An antibody Fv against a Bacteroides ribosomal subunit interface protein

This site asks an antibody to cover a largely acidic helical surface, with some exposed hydrophobic side chains, while also accommodating basic residues nearby. Any charge that is buried without a partner costs desolvation energy, so placement matters as much as sign. The target is a ribosomal subunit interface protein from Bacteroides, possibly a single domain of it. All structures here are computed, as is every judgment of whether a change helps, hurts or preserves binding; nothing is measured.

Target sequence: MMEVGIHSINFEAREHLVNFVQEGVDKLERFYENIQKAEVFLKLKADPALNKEVGIRIHVPGTELYASKTCETFEEATDEVLEALIRQLKKYKARQVS

Starting Fv: VH: QVQLQQSGAELVRPGTSVKISCKASGYTFSKSLMGWVKQRPGHGLEWIGDIWLRFGYINYNEKFKGKATLTADTSSSTAYMQLSSLTSEDSAVYFCATRTKSGSYWGQGTTLTVSS VL: DIQMTQSSSSFSVSLGDRTTITCKASEDISNSLAWFQQKPGNAPRLLISGASALQTGVPSRFSGSGSGKDYTLSITSLQTEDVATYYCQQYDGGPKTFGGGTKLEIK

In silico complex, binder last:
């Protein structure tokens, strides 16, 4: 239903990480069933310690929602970005009803 | 203050199952992870798996698939690990652990003895 | 699985000396490396994450370095309370794995 693209920048993402991200993003449909597309950007940054960036753009009718976070792991960053997007989806849905 | 309180020591017979609990306080349990670690003399530390409570993803070490089952009850802020088909190889100290923005936190450990 | 090797299982060091503990990964782990300290009867304590990031409350005599596959924990001016077993852990993805541990003793 929702099209999901996962893109890694400056590294090759391990299968385990891709699966983690895919399952997390798929759960966004629980909060809004009409997400058209999700684009995930996994980036390895130059900082030696905080170097795992996740950005996620989701396409909904009429607009895009975006969040990003840099953490010590891609899994933690994914989890935080999903939380931020869930908050944005709740606001988006509230505006649609009125 | 973050605290992880594990259930007490267990002495069990081979072939049985045991369920170890880890009660969390001082942080938002439902939006976090809980990891589990096994420690035996001569084998160091072994990661068993993590449960990510926000979306329910469970990440198992392949060695422990079929042996360990990770669950959680968000209403009681308690994580569980069930170990099945116990053998003497399962005798160890088991830790639960989490990581928050403020740091790393570990339970006190649960000693499991599997005696024939 | 990414294997983590600590080449020394134990060694003795004099008080006040500098010591280093090494850890080698079977694959590049992009600095996704933690160091833990464990004393008998206690849970492990996180000292360092991200190869070099010192955790709050850990004495500054501890430091971490390395990149790619090769990582080092350094302790300057060794103290009696530093007697422990030290483990590295990779968390770059897939199953997390620990090194075999290095027990540090006082001469």
């Amino acid at each position: 239903m929702m099209e999901v693209g996962i893109h890694s920048i400056n590294f090759e993402a391990r299968e385990h990480l891709v699966n983690f991200v895919q399952e997390g993003v798929d759960k966004l449909e629980r909060f809004y069933e009409n997400i058209q597309k999700a684009e995930v950007f996994l980036k390895l940054k130059a900082d030696p310690a905080l170097n795992k960036e996740v950005g996620i753009r989701i396409h909904v009718p009429g607009t895009e929602l975006y969040a990003s976070k840099t953490c010590e792991t891609f899994e933690e960053a994914t989890d935080e970005v999903l939380e931020a997007l869930i908050r944005q989806l709740k606001k988006y849905k509230a505006r649609q009803v009125s | 203050q973050v605290q992880l309180q594990q259930s007490g020591a267990e002495l069990v017979r081979p072939g049985t199952s045991v369920k170890i609990s880890c009660k969390a306080s001082g942080y938002t349990f439902s939006k976090s992870l809980m990891g589990w670690v096994k420690q035996r003399p001569g084998h160091g530390l072994e990661w068993i798996g993590d449960i990510w409570l926000r979306f329910g993803y469970i990440n198992y070490n392949e060695k422990f698939k079929g042996k360990a089952t990770l669950t959680a009850d968000t209403s009681s802020s308690t994580a569980y690990m069930q170990l099945s088909s116990l053998t003497s190889e399962d005798s160890a100290v088991y830790f639960c652990a989490t990581r928050t923005k403020s740091g790393s936190y570990w339970g006190q450990g649960t000693t499991l003895t599997v005696s024939s | 699985d990414i294997q983590m090797t600590q080449s020394s299982s134990s060694f003795s060091v004099s008080l006040g000396d500098r010591t280093t503990i090494t850890c080698k990964a079977s694959e590049d782990i992009s600095n996704s490396l933690a160091w833990f300290q464990q004393k008998p009867g206690n849970a492990p304590r996180l000292l360092i994450s991200g190869a070099s990031a010192l955790q709050t409350g850990v004495p500054s005599r501890f430091s971490g370095s390395g990149s790619g596959k090769d990582y080092t924990l350094s302790i300057t001016s060794l103290q009696t309370e530093d007697v422990a077993t030290y483990y590295c852990q990779q968390y770059d993805g897939g199953p997390k794995t620990f090194g075999g541990g290095t027990k540090l003793e006082i001469k």

HC and LC denote the heavy and light chains, each numbered sequentially. In the starting model, HC CDR-H2 lies across the target's helices around Phe20 and Asp79, while LC CDR-L1 and CDR-L3 reach target Arg14, Lys52 and Glu72. This design is the first lead.

The first variant combines HC F55Y and R99S. HC Phe55 rests against target Phe20, Gly24, Lys27 and Leu82, and HC Arg99 forms a salt bridge with target Glu72. The predicted verdict on binding is strongly unfavorable. No reliable pose emerges, so a hydroxyl in a greasy patch and a lost ion pair are both merely suspects.

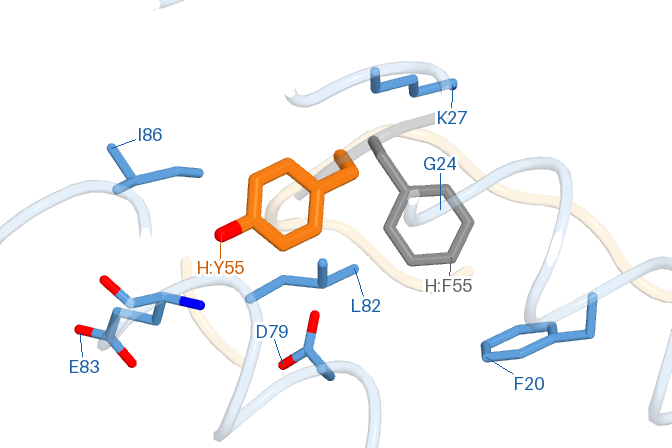
HC F55Y, with the old side chain gray, the new one orange, and target residues including Phe20, Lys27 and Leu82 blue. Only one of the repeated predictions is pictured each time, with dashes for its possible hydrogen bonds; some don't hold up in repeat predictions, and the text doesn't count them.

HC Y57E comes with LC D92R. HC Tyr57 lies on target Phe20 and Glu23, and LC Asp92 pairs with target Arg14. Judged against the current lead, the predicted hold is far looser. Again the model cannot place the antibody with confidence. Each substitution would bring like charges together, a plausible cause in either case.

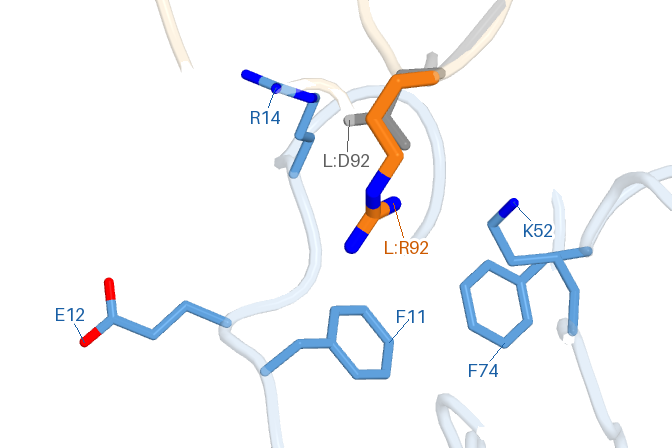
LC D92R, laid onto the earlier design's pose, near target Arg14, Lys52 and Phe74.

LC Y91L replaces a CDR-L3 ring that touches target Glu72 and Thr73. Its computed effect is to improve binding. Leucine keeps only the Thr73 contact, but LC Ser32 gains a hydrogen bond to the backbone of target Glu72, and the LC Asp92 backbone bonds to target His16. The smaller side chain probably lets the neighboring loops settle. This variant becomes the current lead.

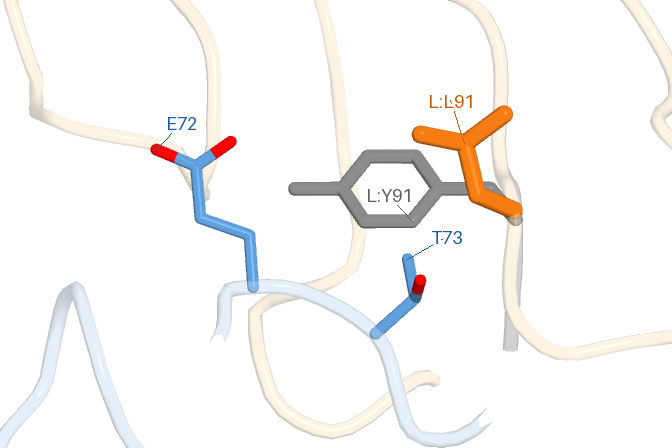
LC Y91L with target Glu72 and Thr73.

LC G94R adds a side chain where the glycine backbone hydrogen-bonds to target His16. With it, predicted binding holds steady. The arginine lies against His16 and pairs with target Glu75, but the backbone bond goes, as does one from LC Ser30 to target Asn51, and HC Phe55 shifts. Gains and losses seem to cancel, and the lead stands.

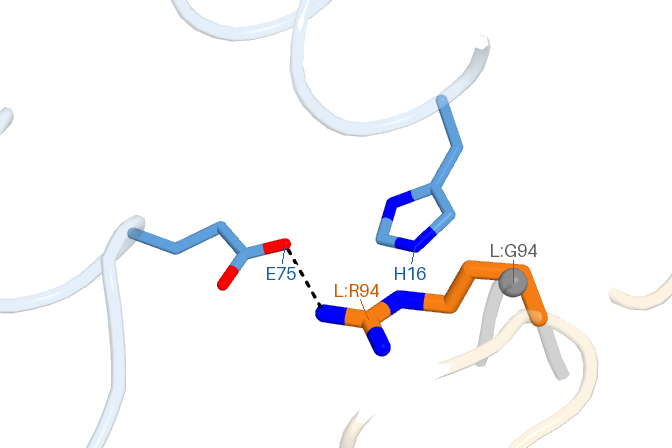
LC G94R with target His16 and Glu75.

Consider LC S49P, at a framework serine that hydrogen-bonds to target Glu72. It is predicted to worsen binding. Proline only grazes Glu72, and HC Arg99 loses its salt bridge to the same residue. The carboxylate is probably left short of partners, since proline has no donor to offer.

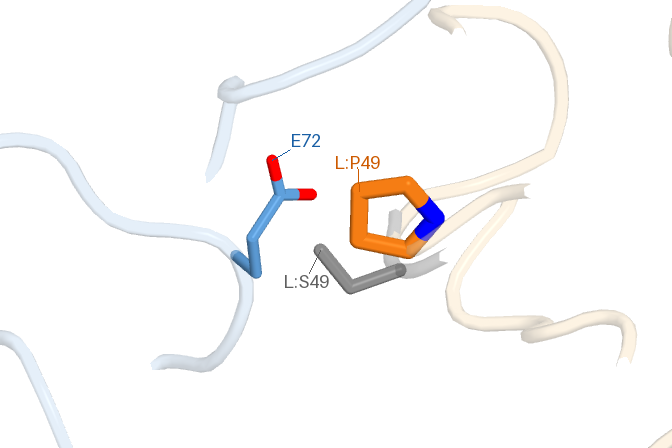
LC S49P with target Glu72.

Next are HC R54S and LC G93K. HC Arg54 forms salt bridges with target Asp79 and Glu83, while LC Gly93 brushes target Arg14 and His16. The computed verdict is strongly unfavorable. Serine manages a hydrogen bond to Asp79. The lysine presses against Arg14, which loses its bonds to LC Asp28 and Asp92. Repulsion there is a likely contributor, though this pair cannot separate it from the loss of the arginine.

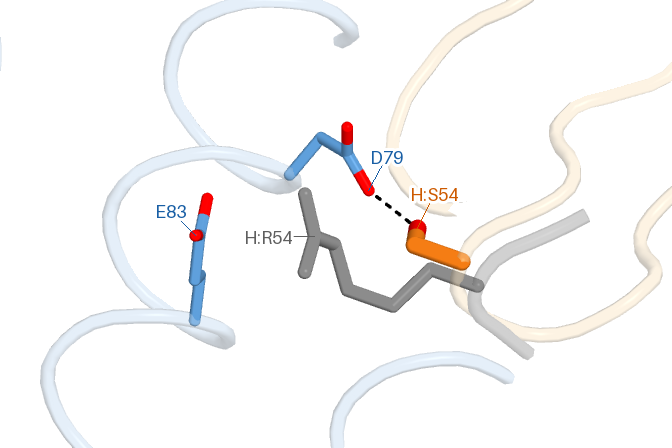
HC R54S with target Asp79 and Glu83.

LC S32T is paired with the reversion LC L91Y. Ser32 hydrogen-bonds to target Lys52 and the Glu72 backbone, and Leu91 sits on target Thr73. Relative to the current lead, the modelled hold is looser. Threonine keeps only the Lys52 bond. Tyrosine hydrogen-bonds to Glu72, but the LC Asp92 backbone lets go of target His16. The bonds that arrived with leucine thus disappear, which suggests the ring, without clearing the threonine.

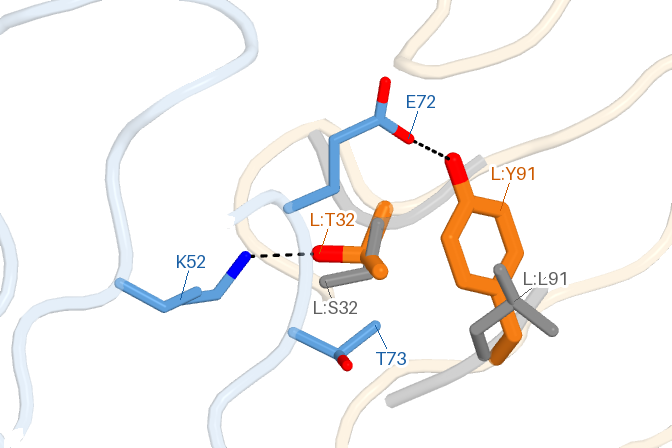
LC S32T and L91Y with target Lys52, Glu72 and Thr73.

LC E27D shortens an acid paired with target Arg14, and LC L91M alters the contact with target Thr73. What they do to predicted binding is essentially nothing. Aspartate preserves the salt bridge, and methionine lightly touches Thr73 and Glu75. Both conservative exchanges appear tolerable, but neither is carried forward.

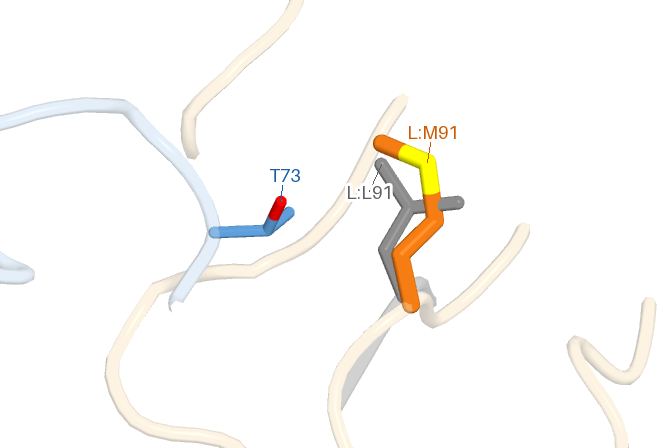
LC L91M with target Thr73.

HC Y57F and LC S49T alter the ring on target Phe20 and Glu23 and the serine bonded to target Glu72. With these, predicted binding weakens. Phenylalanine extends to target Gly24 and Lys27, while HC Phe55 slides from Phe20 and Gly24 toward Asp79 and Ile86. Threonine touches Glu72 without hydrogen-bonding to it. That missing bond echoes the proline result, although the rearranged rings may also matter.

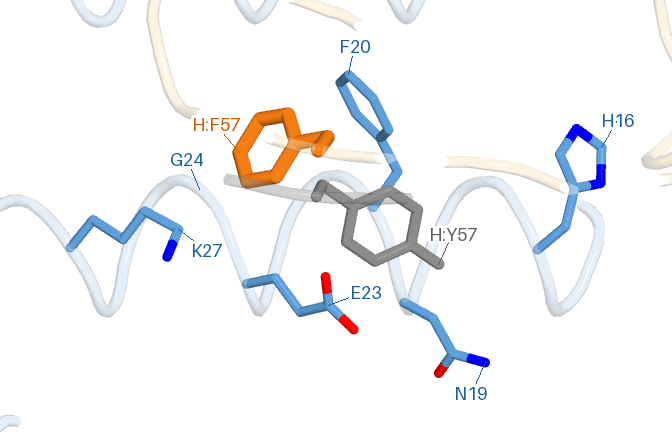
HC Y57F with target Phe20, Glu23, Gly24 and Lys27.

Consider HC T100R with LC S30N. HC Thr100, in CDR-H3, has no persistent target contact; LC Ser30 touches target Leu44 and bonds through its backbone to Asn51 and Lys52. The pair is predicted to improve binding. Asparagine keeps the Leu44 and Lys52 contacts, and the arginine finds no steady partner. Elsewhere, LC Lys96 gains a salt bridge to target Glu75, and LC Ser32 loses its bond to Glu72. Added positive charge may suit this acidic surface, but neither substitution can be credited alone. Both enter the current lead.

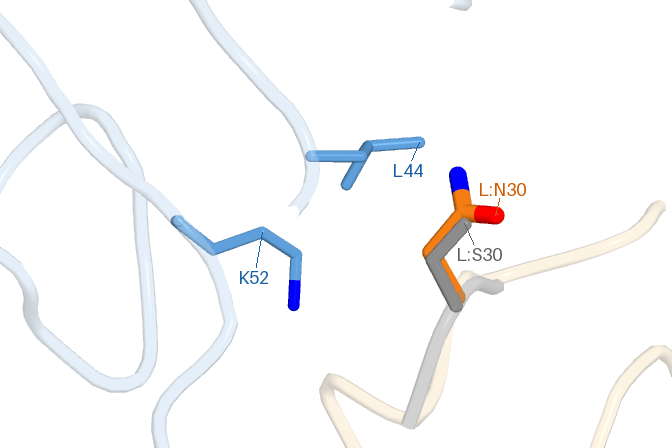
LC S30N with target Leu44 and Lys52.

LC G50Y and G94Y put rings in place of glycines. Gly50, in CDR-L2, skims target Pro48, Ala49 and Glu72, and Gly94 bonds through its backbone to target His16. The predicted verdict is strongly unfavorable. No dependable pose is found. Crowding is a reasonable guess, perhaps at position 50, since position 94 has already accommodated arginine.

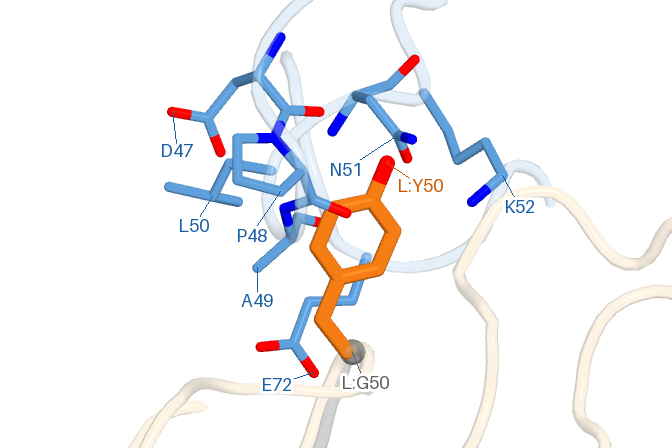
LC G50Y, laid onto the earlier design's pose, near target Pro48, Ala49 and Glu72.

HC G103S accompanies another try of LC S32T. HC Gly103 makes no lasting target contact, and LC Ser32 now bonds only to target Lys52. Against the current lead, the predicted hold is firmer. Threonine keeps that bond, the new serine stays clear of the target, and HC Lys101 loses a salt bridge to target Glu80. The contacts do not explain the gain; stiffer loops are one possibility. Both substitutions join the lead, so threonine is evidently acceptable in this setting, with leucine at LC 91.

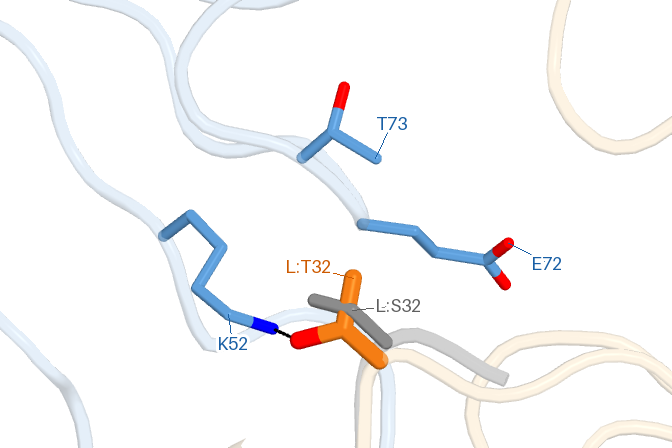
LC S32T with target Lys52, Glu72 and Thr73.

HC R54S returns, now with LC N31Q. HC Arg54 engages target Asp79 and Glu83, and LC Asn31 touches target Pro48 and bonds to its backbone. The computed effect on binding is essentially nil. Serine again hydrogen-bonds to Asp79, glutamine makes only glancing contact with Pro48 and Asn51, and HC Arg99 regains target Glu72. The Arg54 salt bridges therefore look dispensable here, which points toward LC G93K in the earlier pairing, though the background differs. The lead is unchanged.

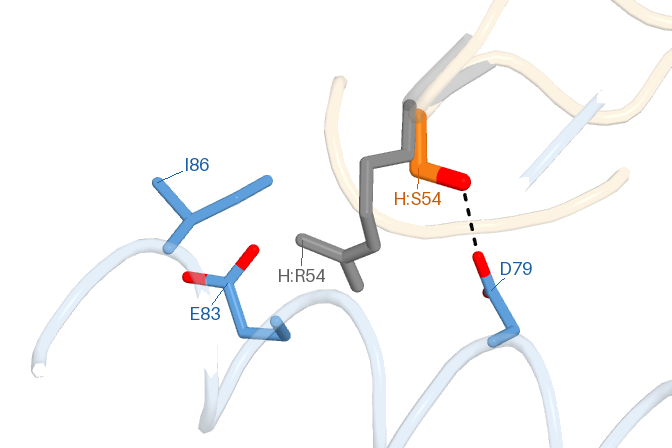
HC R54S with target Asp79, Glu83 and Ile86.

HC F55T and LC L91V both shrink hydrophobic side chains. HC Phe55 now lies on target Lys27 and Leu82, with a backbone bond to Lys27, and LC Leu91 meets target Thr73. With this pair, predicted binding weakens sharply. Threonine scarcely reaches the ring's partners, while valine still touches Thr73. The LC Lys96 salt bridge goes, along with hydrogen bonds to target Asp79 and Arg14. An underfilled patch at Leu82 is a likely cost, but valine may share the blame.

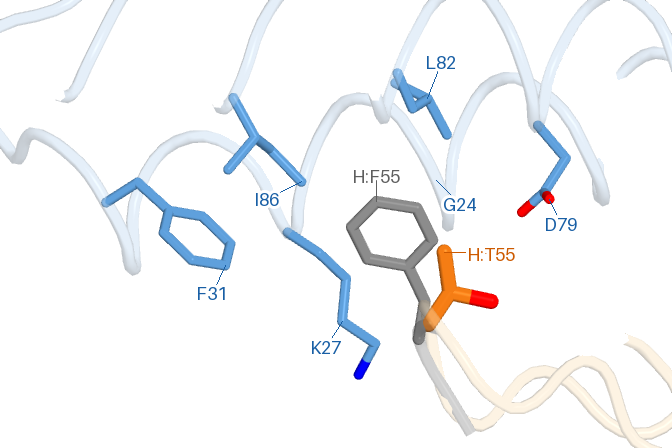
HC F55T with target Gly24, Lys27 and Leu82.

Consider HC S102K with LC D92E. HC Ser102 hydrogen-bonds to target Glu72; LC Asp92 pairs with target Arg14 and bonds through its backbone to Arg14 and His16. These are expected to leave binding about where it is. Lysine finds no stable contact, while glutamate keeps the salt bridge and the His16 bond. Preserving those may be enough to absorb the small losses, including the LC Gly93 bond to His16. Neither substitution is kept.

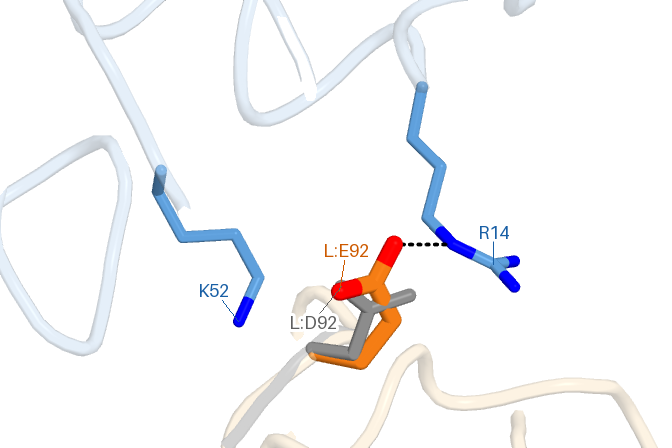
LC D92E with target Arg14 and Lys52.

LC L91V is tried with LC G93W. Leu91 contacts target Thr73, and the Gly93 backbone bonds to target His16. The modelled verdict is strongly unfavorable. Valine now hardly reaches Thr73, and tryptophan leans on target Arg14 without the His16 bond. LC Asn30, Asn31 and Asp92 also lose hydrogen bonds, to target Lys52, Pro48 and Arg14 respectively. Bulk at 93 may pry the light chain away, although valine is again a confounder.

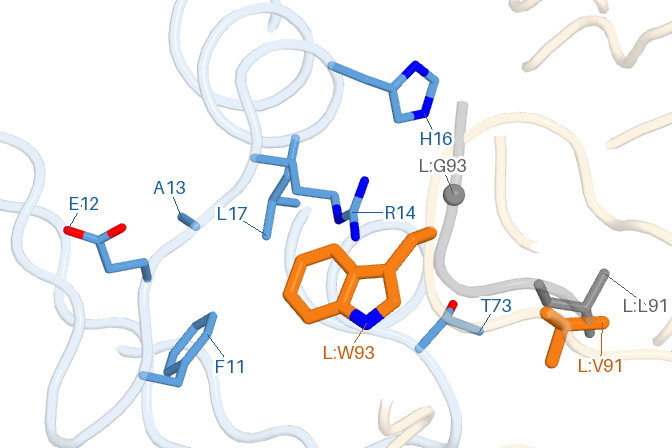
LC G93W and L91V with target Arg14, His16 and Thr73.

LC N30Y and D92Y replace the asparagine at target Leu44 and Lys52 and the aspartate at target Arg14 and His16. Compared with the current lead, the predicted hold is neither firmer nor looser. Tyr30 keeps its predecessor's contacts and adds a backbone bond to target Asn51. Tyr92 gives up the salt bridge but lies against target Arg14 and Phe74, retaining the His16 bond, while HC Trp52 shifts. Aromatic packing apparently can stand in for the ion pair. The lead stays.

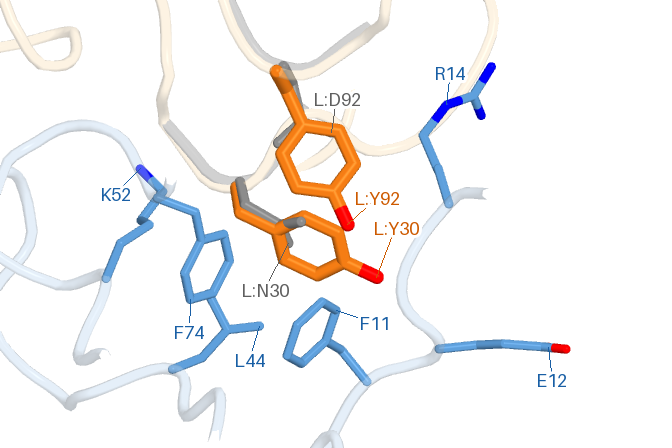
LC D92Y and N30Y with target Arg14, Leu44, Lys52 and Phe74.

The best design overall carries HC T100R and G103S with LC S30N, S32T and Y91L. It is predicted to bind far better than the start, with a confidently modelled interface.

Final Fv: VH: QVQLQQSGAELVRPGTSVKISCKASGYTFSKSLMGWVKQRPGHGLEWIGDIWLRFGYINYNEKFKGKATLTADTSSSTAYMQLSSLTSEDSAVYFCATRRKSSSYWGQGTTLTVSS VL: DIQMTQSSSSFSVSLGDRTTITCKASEDINNTLAWFQQKPGNAPRLLISGASALQTGVPSRFSGSGSGKDYTLSITSLQTEDVATYYCQQLDGGPKTFGGGTKLEIK

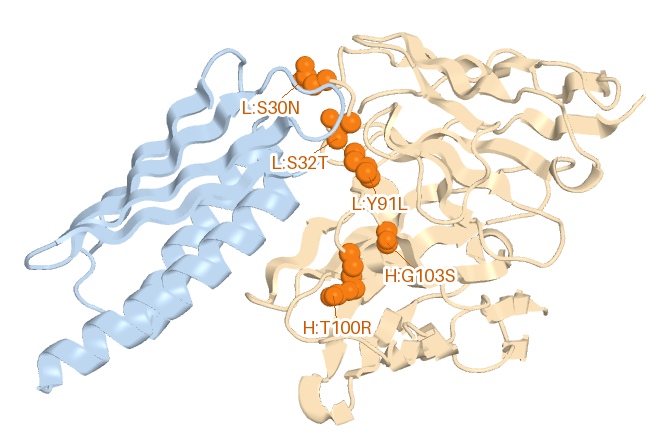
The final complex, with the target pale blue, the binder pale orange and side chains that differ from the start as orange spheres.

On the target's helices, the predictions favor an aromatic CDR-H2: HC Trp52 and Tyr57 over target Phe20, and HC Phe55 against target Lys27 and Leu82. Trp52 was never varied, and both replacements of Phe55 fared badly, though always alongside another substitution. HC Lys31 and Arg54 and LC Lys96 meet target Glu83, Asp79 and Glu75, yet serine can serve at HC 54, and an extra salt bridge does not guarantee a predicted gain.

On the light chain, the predictions favor close fit. That means leucine or methionine at LC 91 by target Thr73, serine at LC 49 to bond to target Glu72, a small hydroxyl side chain at LC 32 for target Lys52, and glycine at LC 93 beside target His16. Target Arg14 is well served by an acid at LC 27 and an acid or tyrosine at LC 92. The things to avoid, mostly inferred from paired substitutions, are positive charge at LC 92 or 93, an acid at HC 57, valine at LC 91, and large rings at LC 50 or 93.